The starting design was a 120-residue nanobody (VHH) that sat with its CDR3 along a strand of its target, a ubiquitin-like domain-containing protein from Chloroflexota.

Starting design: EVQLLESGGGEVQPGGSLRLSCAASGFTEDERWDSWYRQAPGKQREWVSVIYSDGGTDYAESVKGRFTISRDNAKNTLYLQMSSLRAEDTAVYYCARFIFTSETEASISWGQGTLVTVKP

Target: MTVKLVYRGKEYDVQEGMTVRDAIKKVGLQPETILAVHGGKLLTDDTILKSDMKTIKLVAVISGGSPLPCSRSLRTGEGWGEGVQ

Predicted complex (target, then binder):
Amino acid sequence: MTVKLVYRGKEYDVQEGMTVRDAIKKVGLQPETILAVHGGKLLTDDTILKSDMKTIKLVAVISGGSPLPCSRSLRTGEGWGEGVQ
Amino acid sequence: EVQLLESGGGEVQPGGSLRLSCAASGFTEDERWDSWYRQAPGKQREWVSVIYSDGGTDYAESVKGRFTISRDNAKNTLYLQMSSLRAEDTAVYYCARFIFTSETEASISWGQGTLVTVKP
């Protein structure tokens, strides 16, 4: 059973049962630069994909001028440098 | 762009309550999500809560039932009401605003953070 990821008009099929984080990595993107959206709502990157979701939209995120970019992980802090902010 | 300033952090005892505020200045967009994140020393930043454009809310499981996100659009201010606080809630709390600039792109702005310490 697959779930469809949509990123900038391109579609990717991934297997259900993996996390959003792993699905983003599997399609060649960095989780800390992507906002996953389903049904108009945020999916956390620890969310387990299920086939009844059908389609998940991936939105590219850019920093809006924060003095220290806190864009490494939008939901979990994955990839964040320890002790430096 | 948008500037965010958190306040309301401080020291509390376990089981205590605090209310955090995030004052936003600059332009207000209808298609935005406002959120709270936190980062404990030496740990990764983690998501806490979000309030969507339509007013719907979501929470991390670790805070569900204890924290409430809200906002006052007239004051351009985001709130986080925290209750039943625990030692593991000790962190610097950041507000963040996502502004959707297109169907495939969003801009994120971060505040500077406010420290919450729950004494053992």

In sequential numbering along each chain, binder residues 103, 104, 106 and 108 made backbone hydrogen bonds along the target stretch from Lys57 to Gly64. Binder Phe98 and Phe100 covered target Leu35, while binder Trp33 (CDR1), Trp47 (framework) and Tyr52 (CDR2) gathered around target Leu42. All structures and binding effects here were computed, and none was tested experimentally.

The first variant was p.Tyr52Ile + p.Ile108Leu. Tyr52 had touched target Lys41 and Leu42, hydrogen-bonding to the latter's backbone, and Ile108 had rested on target Val61. Predicted affinity fell sharply. No reliable pose emerged, though isoleucine's inability to make the tyrosine's hydrogen bond offered one explanation.

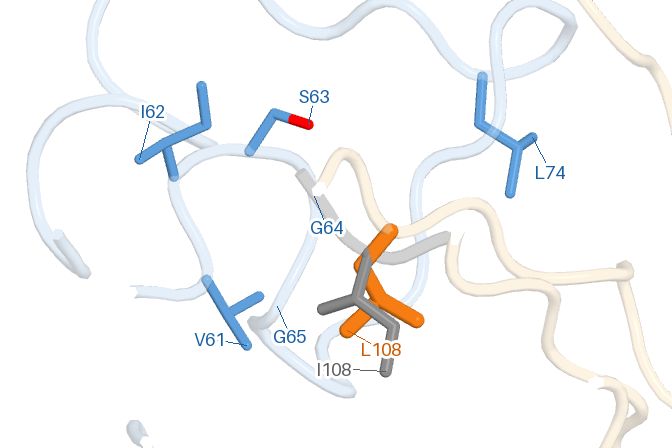
The p.Ile108Leu change near target Val61 and Ile62, with the old side chain gray, the new one orange and target residues blue. Only one of the repeated predictions is pictured each time, with dashes for its possible hydrogen bonds; the description keeps to bonds found in a majority of the models.

In p.Trp33Tyr + p.Thr104Ile, the tryptophan had spanned target Leu35, Val37, Gly40, Lys41 and Leu42, and the threonine had met target Arg8. The pair was expected to reduce affinity. Ile104 kept the threonine's contacts, but Tyr33 only touched target Leu42 and hydrogen-bonded to Gly40, suggesting that the smaller ring covered too little.

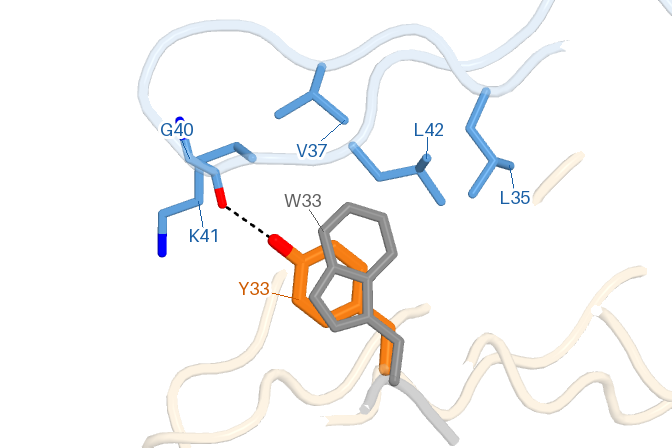
The p.Trp33Tyr change beside target Leu35, Gly40 and Leu42.

Next came p.Gly56Pro + p.Ser107Tyr. Gly56 in CDR2 had no steady partner, and Ser107 in CDR3 had grazed target Ile62 to Gly64. Predicted affinity was about unchanged, and the starting design was retained. Tyr107 leaned on target Ile62 and Pro56 brushed target Lys41, apparently to little net effect.

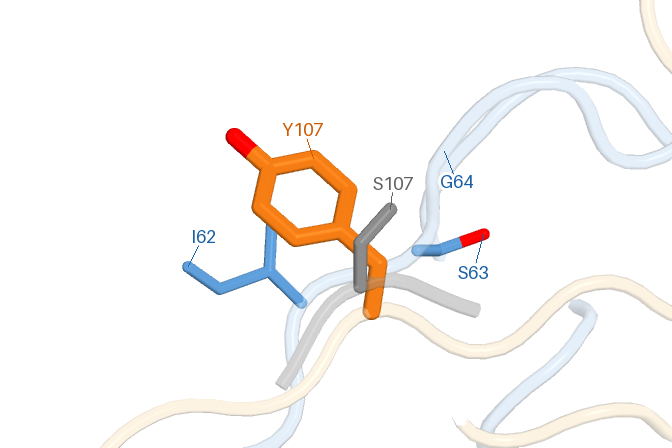
The p.Ser107Tyr change beside target Ile62, Ser63 and Gly64.

The variant p.Phe100Ser + p.Ser109Arg replaced a ring lying on target Leu35 and Val59 and a serine skimming target Gly64. Predicted affinity fell. The complex could not be modeled confidently, but a small polar serine would plausibly leave that hydrophobic patch uncovered.

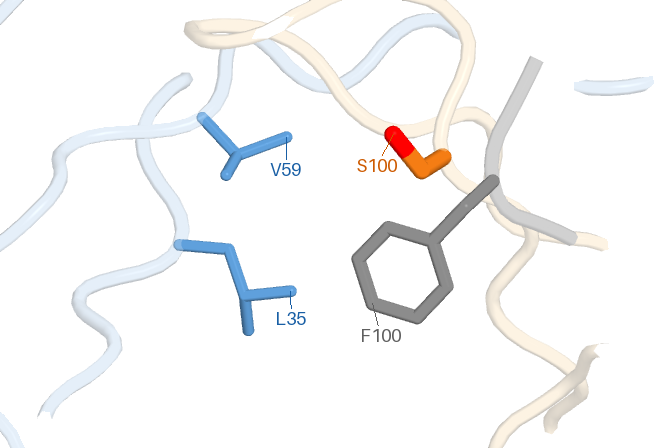
The p.Phe100Ser change, laid onto the earlier pose, near target Leu35 and Val59.

Before p.Phe98Tyr + p.Thr104Asp, these CDR3 side chains had touched target Leu35 and Arg8, respectively. The variant was expected to enhance affinity and became the best design so far. Tyr98 additionally reached target Val61, and Asp104 added a salt bridge to target Lys57. A negative charge near two basic residues probably helped, although neither change was made alone.

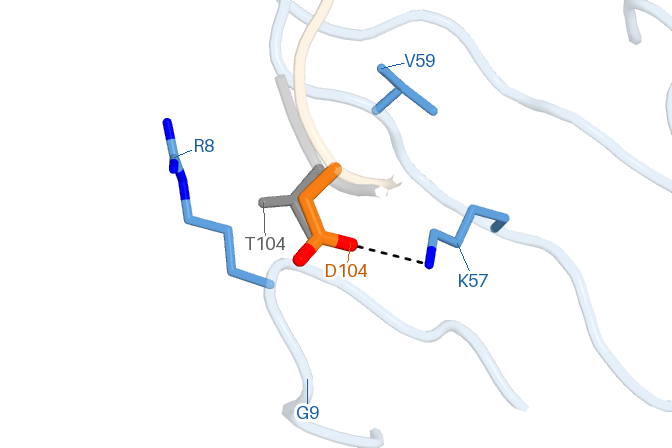
The p.Thr104Asp change near target Arg8 and Lys57.

On that background, p.Tyr98Trp + p.Glu105Gly altered the ring on target Leu35 and Val61 and a CDR3 glutamate against target Ile62. Predicted affinity dropped steeply. Trp98 kept both partners, but Gly105 only grazed the target, and binder Trp33 lost target Gly40. Extra bulk may have displaced the binder, or glycine may have loosened its paired backbone.

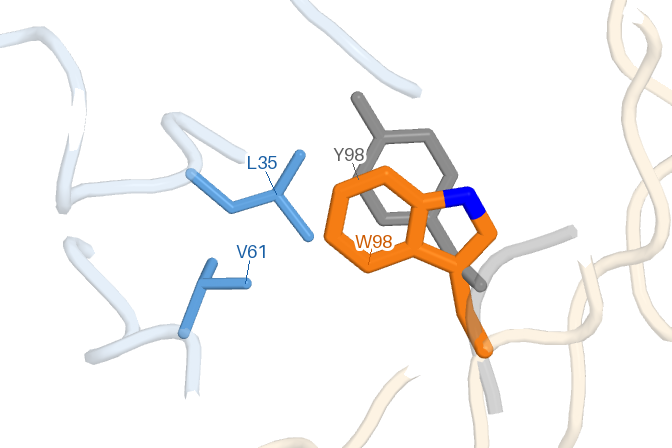
The p.Tyr98Trp change against target Leu35 and Val61.

With p.Trp33Leu + p.Phe100Met, aliphatic side chains replaced the tryptophan stretching from target Leu35 to Leu42 and the phenylalanine on target Leu35 and Val59. A large fall in predicted affinity followed. Leu33 retained only target Leu42, and Met100 only target Val59, so reduced cover of target Leu35 was a likely cost.

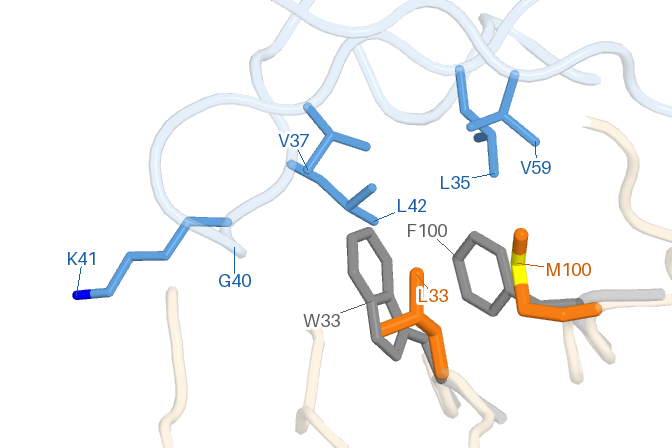
The p.Trp33Leu + p.Phe100Met changes around target Leu35, Leu42 and Val59.

The variant p.Tyr52Leu + p.Glu105Asp removed the tyrosine that touched target Lys41 and bonded to Leu42, and shortened the glutamate on target Ile62. It was expected to reduce affinity greatly. No dependable pose was obtained, leaving the missing tyrosine hydrogen bond a tentative explanation.

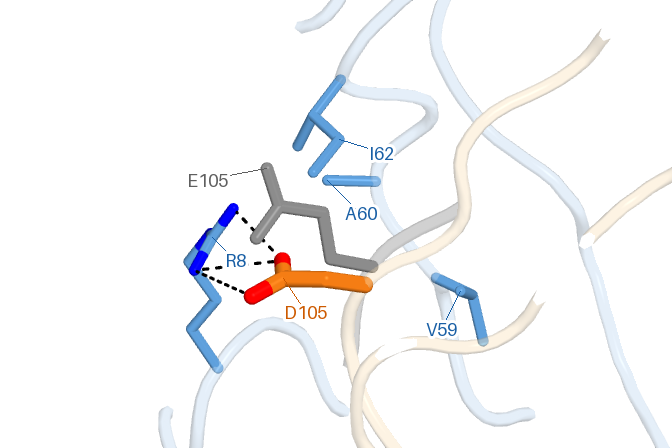
The p.Glu105Asp change near target Arg8 and Ile62.

Both residues replaced in p.Trp33Gln + p.Tyr52Thr had lain against the target loop carrying Lys41 and Leu42. Predicted affinity fell far below that of the best design so far. The binder's placement was uncertain; smaller polar side chains presumably could not replace two broad aromatic surfaces.

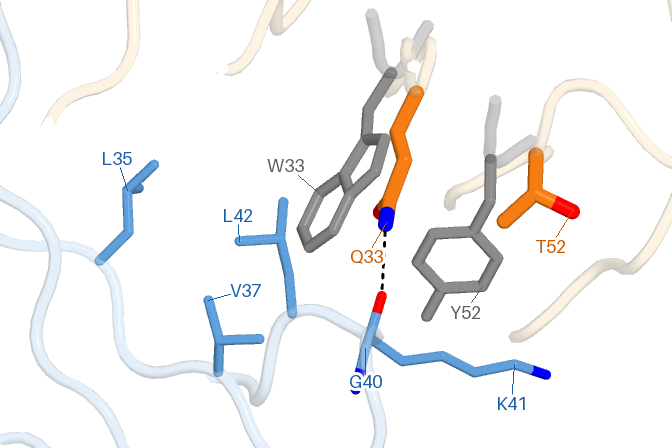
The p.Trp33Gln + p.Tyr52Thr changes near target Leu35, Lys41 and Leu42.

In p.Thr101Leu + p.Ile108Leu, CDR3 residue Thr101 had lacked a steady contact, while Ile108 had touched target Val61 and paired with the backbone of Ile62 and Gly64. Predicted affinity rose, and both changes were carried forward. The pose shifted, Leu101 found no stable partner, and Leu108 lost the bond to target Gly64, so the contacts did not explain the gain. Leucine's acceptance at 108 did point to p.Tyr52Ile as the first variant's likelier liability.

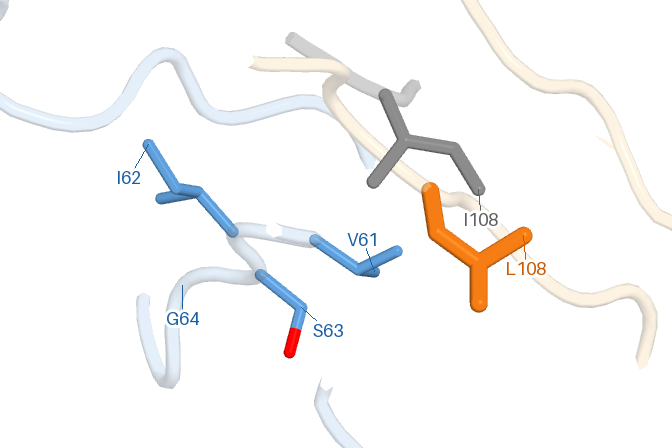
The p.Ile108Leu change beside target Val61, Ile62 and Gly64.

The next variant, p.Tyr52Phe + p.Ser102Thr, removed the hydroxyl bonded to the backbone of target Leu42 and altered a CDR3 serine with no regular partner. It was expected to reduce affinity substantially. Phe52 lay against target Lys41 and Leu42 without the hydrogen bond, Thr102 remained unengaged, and binder Trp33 lost target Gly40. Despite the second change, this suggested that a ring alone was insufficient at 52.

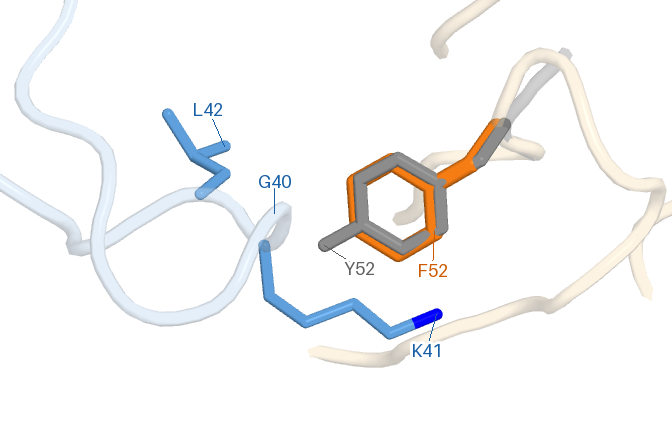
The p.Tyr52Phe change near target Lys41 and Leu42, with the old binder laid onto the new pose.

For p.Leu101Phe + p.Ala106Gly, the leucine had made no lasting contact and the alanine had paired with the backbone of target Ala60 and Ile62. Predicted affinity declined. Contacts at both positions stayed the same and gave no explanation, though glycine's flexibility may have made strand pairing costlier.

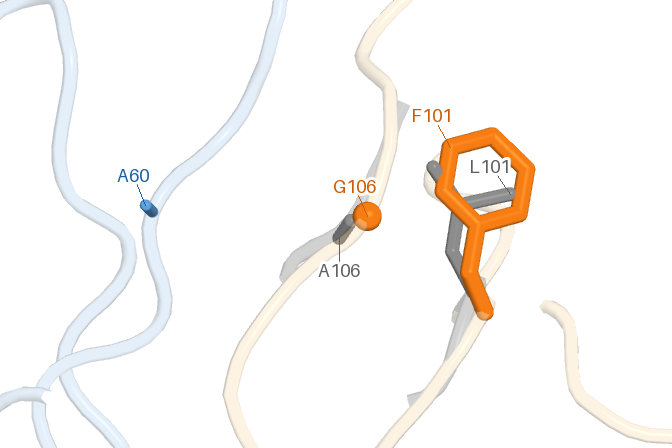
The p.Leu101Phe + p.Ala106Gly changes and target Ala60, with the old binder laid onto the new pose.

The variant p.Arg32Tyr + p.Tyr98Phe changed an unengaged CDR1 arginine and a tyrosine that by then rested only on target Leu35. Predicted affinity held roughly level, and neither change was kept. Tyr32 found no steady partner and Phe98 stayed on target Leu35. The hydroxyl at 98 thus seemed dispensable, hinting that binder Asp104 had mattered more in their joint gain.

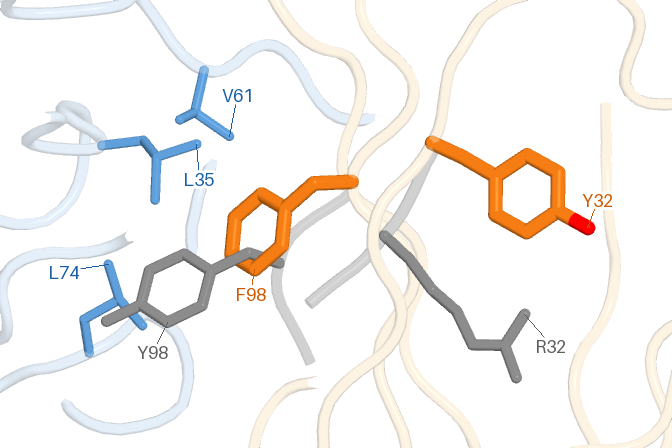
The p.Arg32Tyr + p.Tyr98Phe changes with target Leu35 and Val61.

In p.Tyr52Pro + p.Phe100Leu, the tyrosine had engaged target Lys41 and Leu42, and the phenylalanine target Leu35 and Val59. Predicted affinity fell heavily. There was no trustworthy pose to inspect, but losing two rings and a hydrogen bond probably weakened both patches.

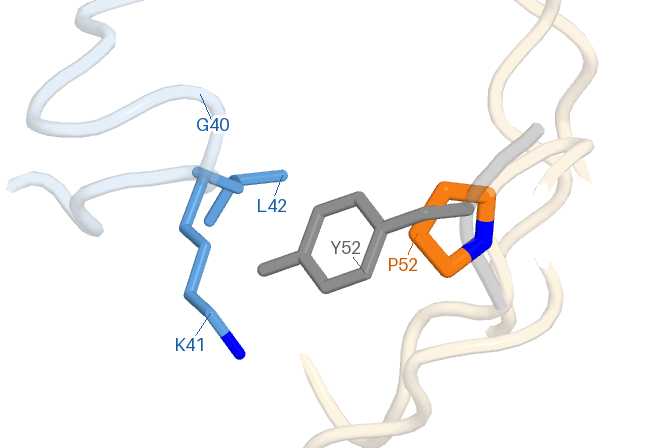
The p.Tyr52Pro change, laid onto the earlier pose, near target Lys41 and Leu42.

Then p.Asp104Asn + p.Ala106Glu neutralized the aspartate bridged to target Lys57 and replaced the alanine paired with target Ala60 and Ile62. Together they were expected to reduce affinity severely. The binder could not be placed reliably. Loss of the salt bridge, a long charged side chain within the paired strand, or both could have been responsible.

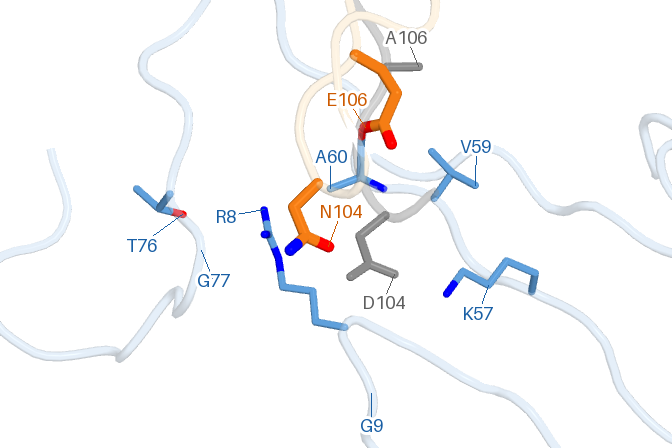
The p.Asp104Asn + p.Ala106Glu changes, laid onto the earlier pose, near target Arg8, Lys57 and Ala60.

Before p.Glu29Ser + p.Glu105Val, Glu29 in CDR1 had no steady contact, and Glu105 had come to form a salt bridge with target Arg8. Predicted affinity rose, making this the best design so far. Ser29 remained unengaged, Val105 settled on target Ile62, and binder Val2 and Ser109 gained hydrogen bonds to target Gly64. Hydrophobic, strand-favoring valine may have suited this position better than a charge, though its effect was not isolated.

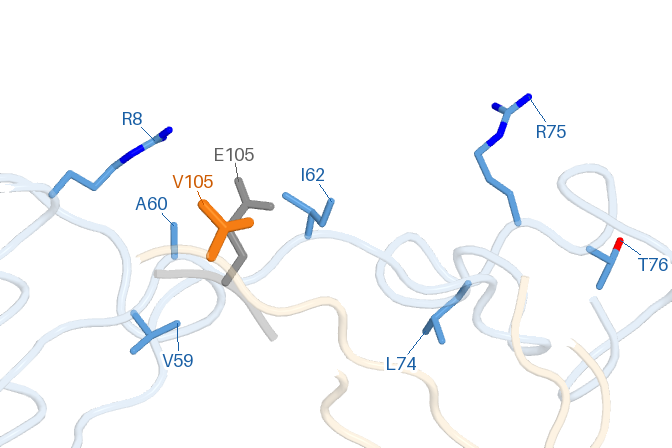
The p.Glu105Val change near target Arg8 and Ile62.

The variant p.Val105Ile + p.Ser107Lys enlarged the valine on target Ile62 and the serine skirting target Ile62 to Gly64. Expected affinity hardly moved, and the changes were not adopted. Both new side chains touched target Ile62, and Lys107 also reached target Gly64, but binder Leu101 lost a contact it had acquired with target Ile62, possibly offsetting any gain.

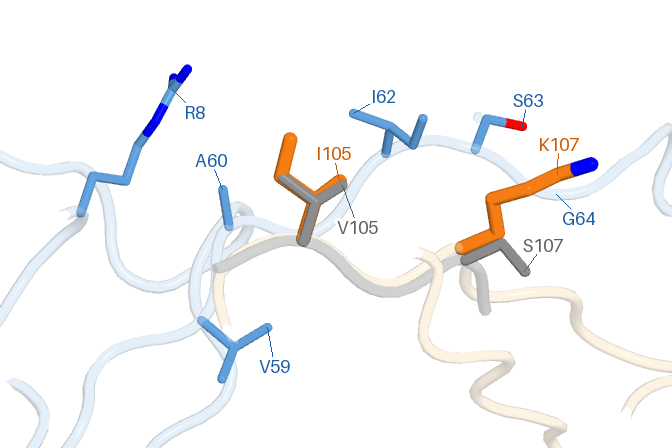
The p.Val105Ile + p.Ser107Lys changes around target Ile62 and Gly64.

The best design overall was p.Glu29Ser + p.Phe98Tyr + p.Thr101Leu + p.Thr104Asp + p.Glu105Val + p.Ile108Leu, with predicted affinity far above that of the start.

Final design: EVQLLESGGGEVQPGGSLRLSCAASGFTSDERWDSWYRQAPGKQREWVSVIYSDGGTDYAESVKGRFTISRDNAKNTLYLQMSSLRAEDTAVYYCARYIFLSEDVASLSWGQGTLVTVKP

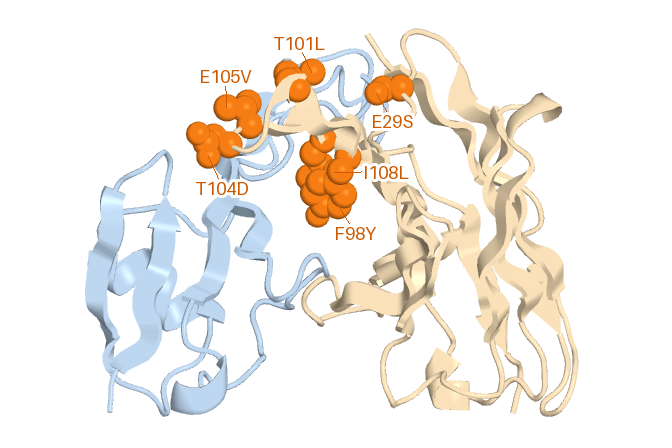
The final complex, with the target pale blue, the binder pale orange and side chains that differ from the start as orange spheres.

Against this target, the predictions favored a CDR3 paired by its backbone with target Ala60, Ile62 and Gly64. Along it they favored aspartate at 104 near target Lys57 and Arg8, valine or isoleucine at 105 on target Ile62, alanine at 106, and leucine at 108 on target Val61. They also favored broad aromatic cover from binder Trp33, Phe100 and either phenylalanine or tyrosine at 98 around target Leu35, with binder Tyr52 hydrogen-bonded to the backbone of target Leu42. Because changes came in pairs, these individual preferences remained inferences. The changes to avoid, by the same predictions, were replacing Tyr52, shrinking Trp33 or Phe100, putting glycine or a charge at 106, and combining tryptophan at 98 with glycine at 105.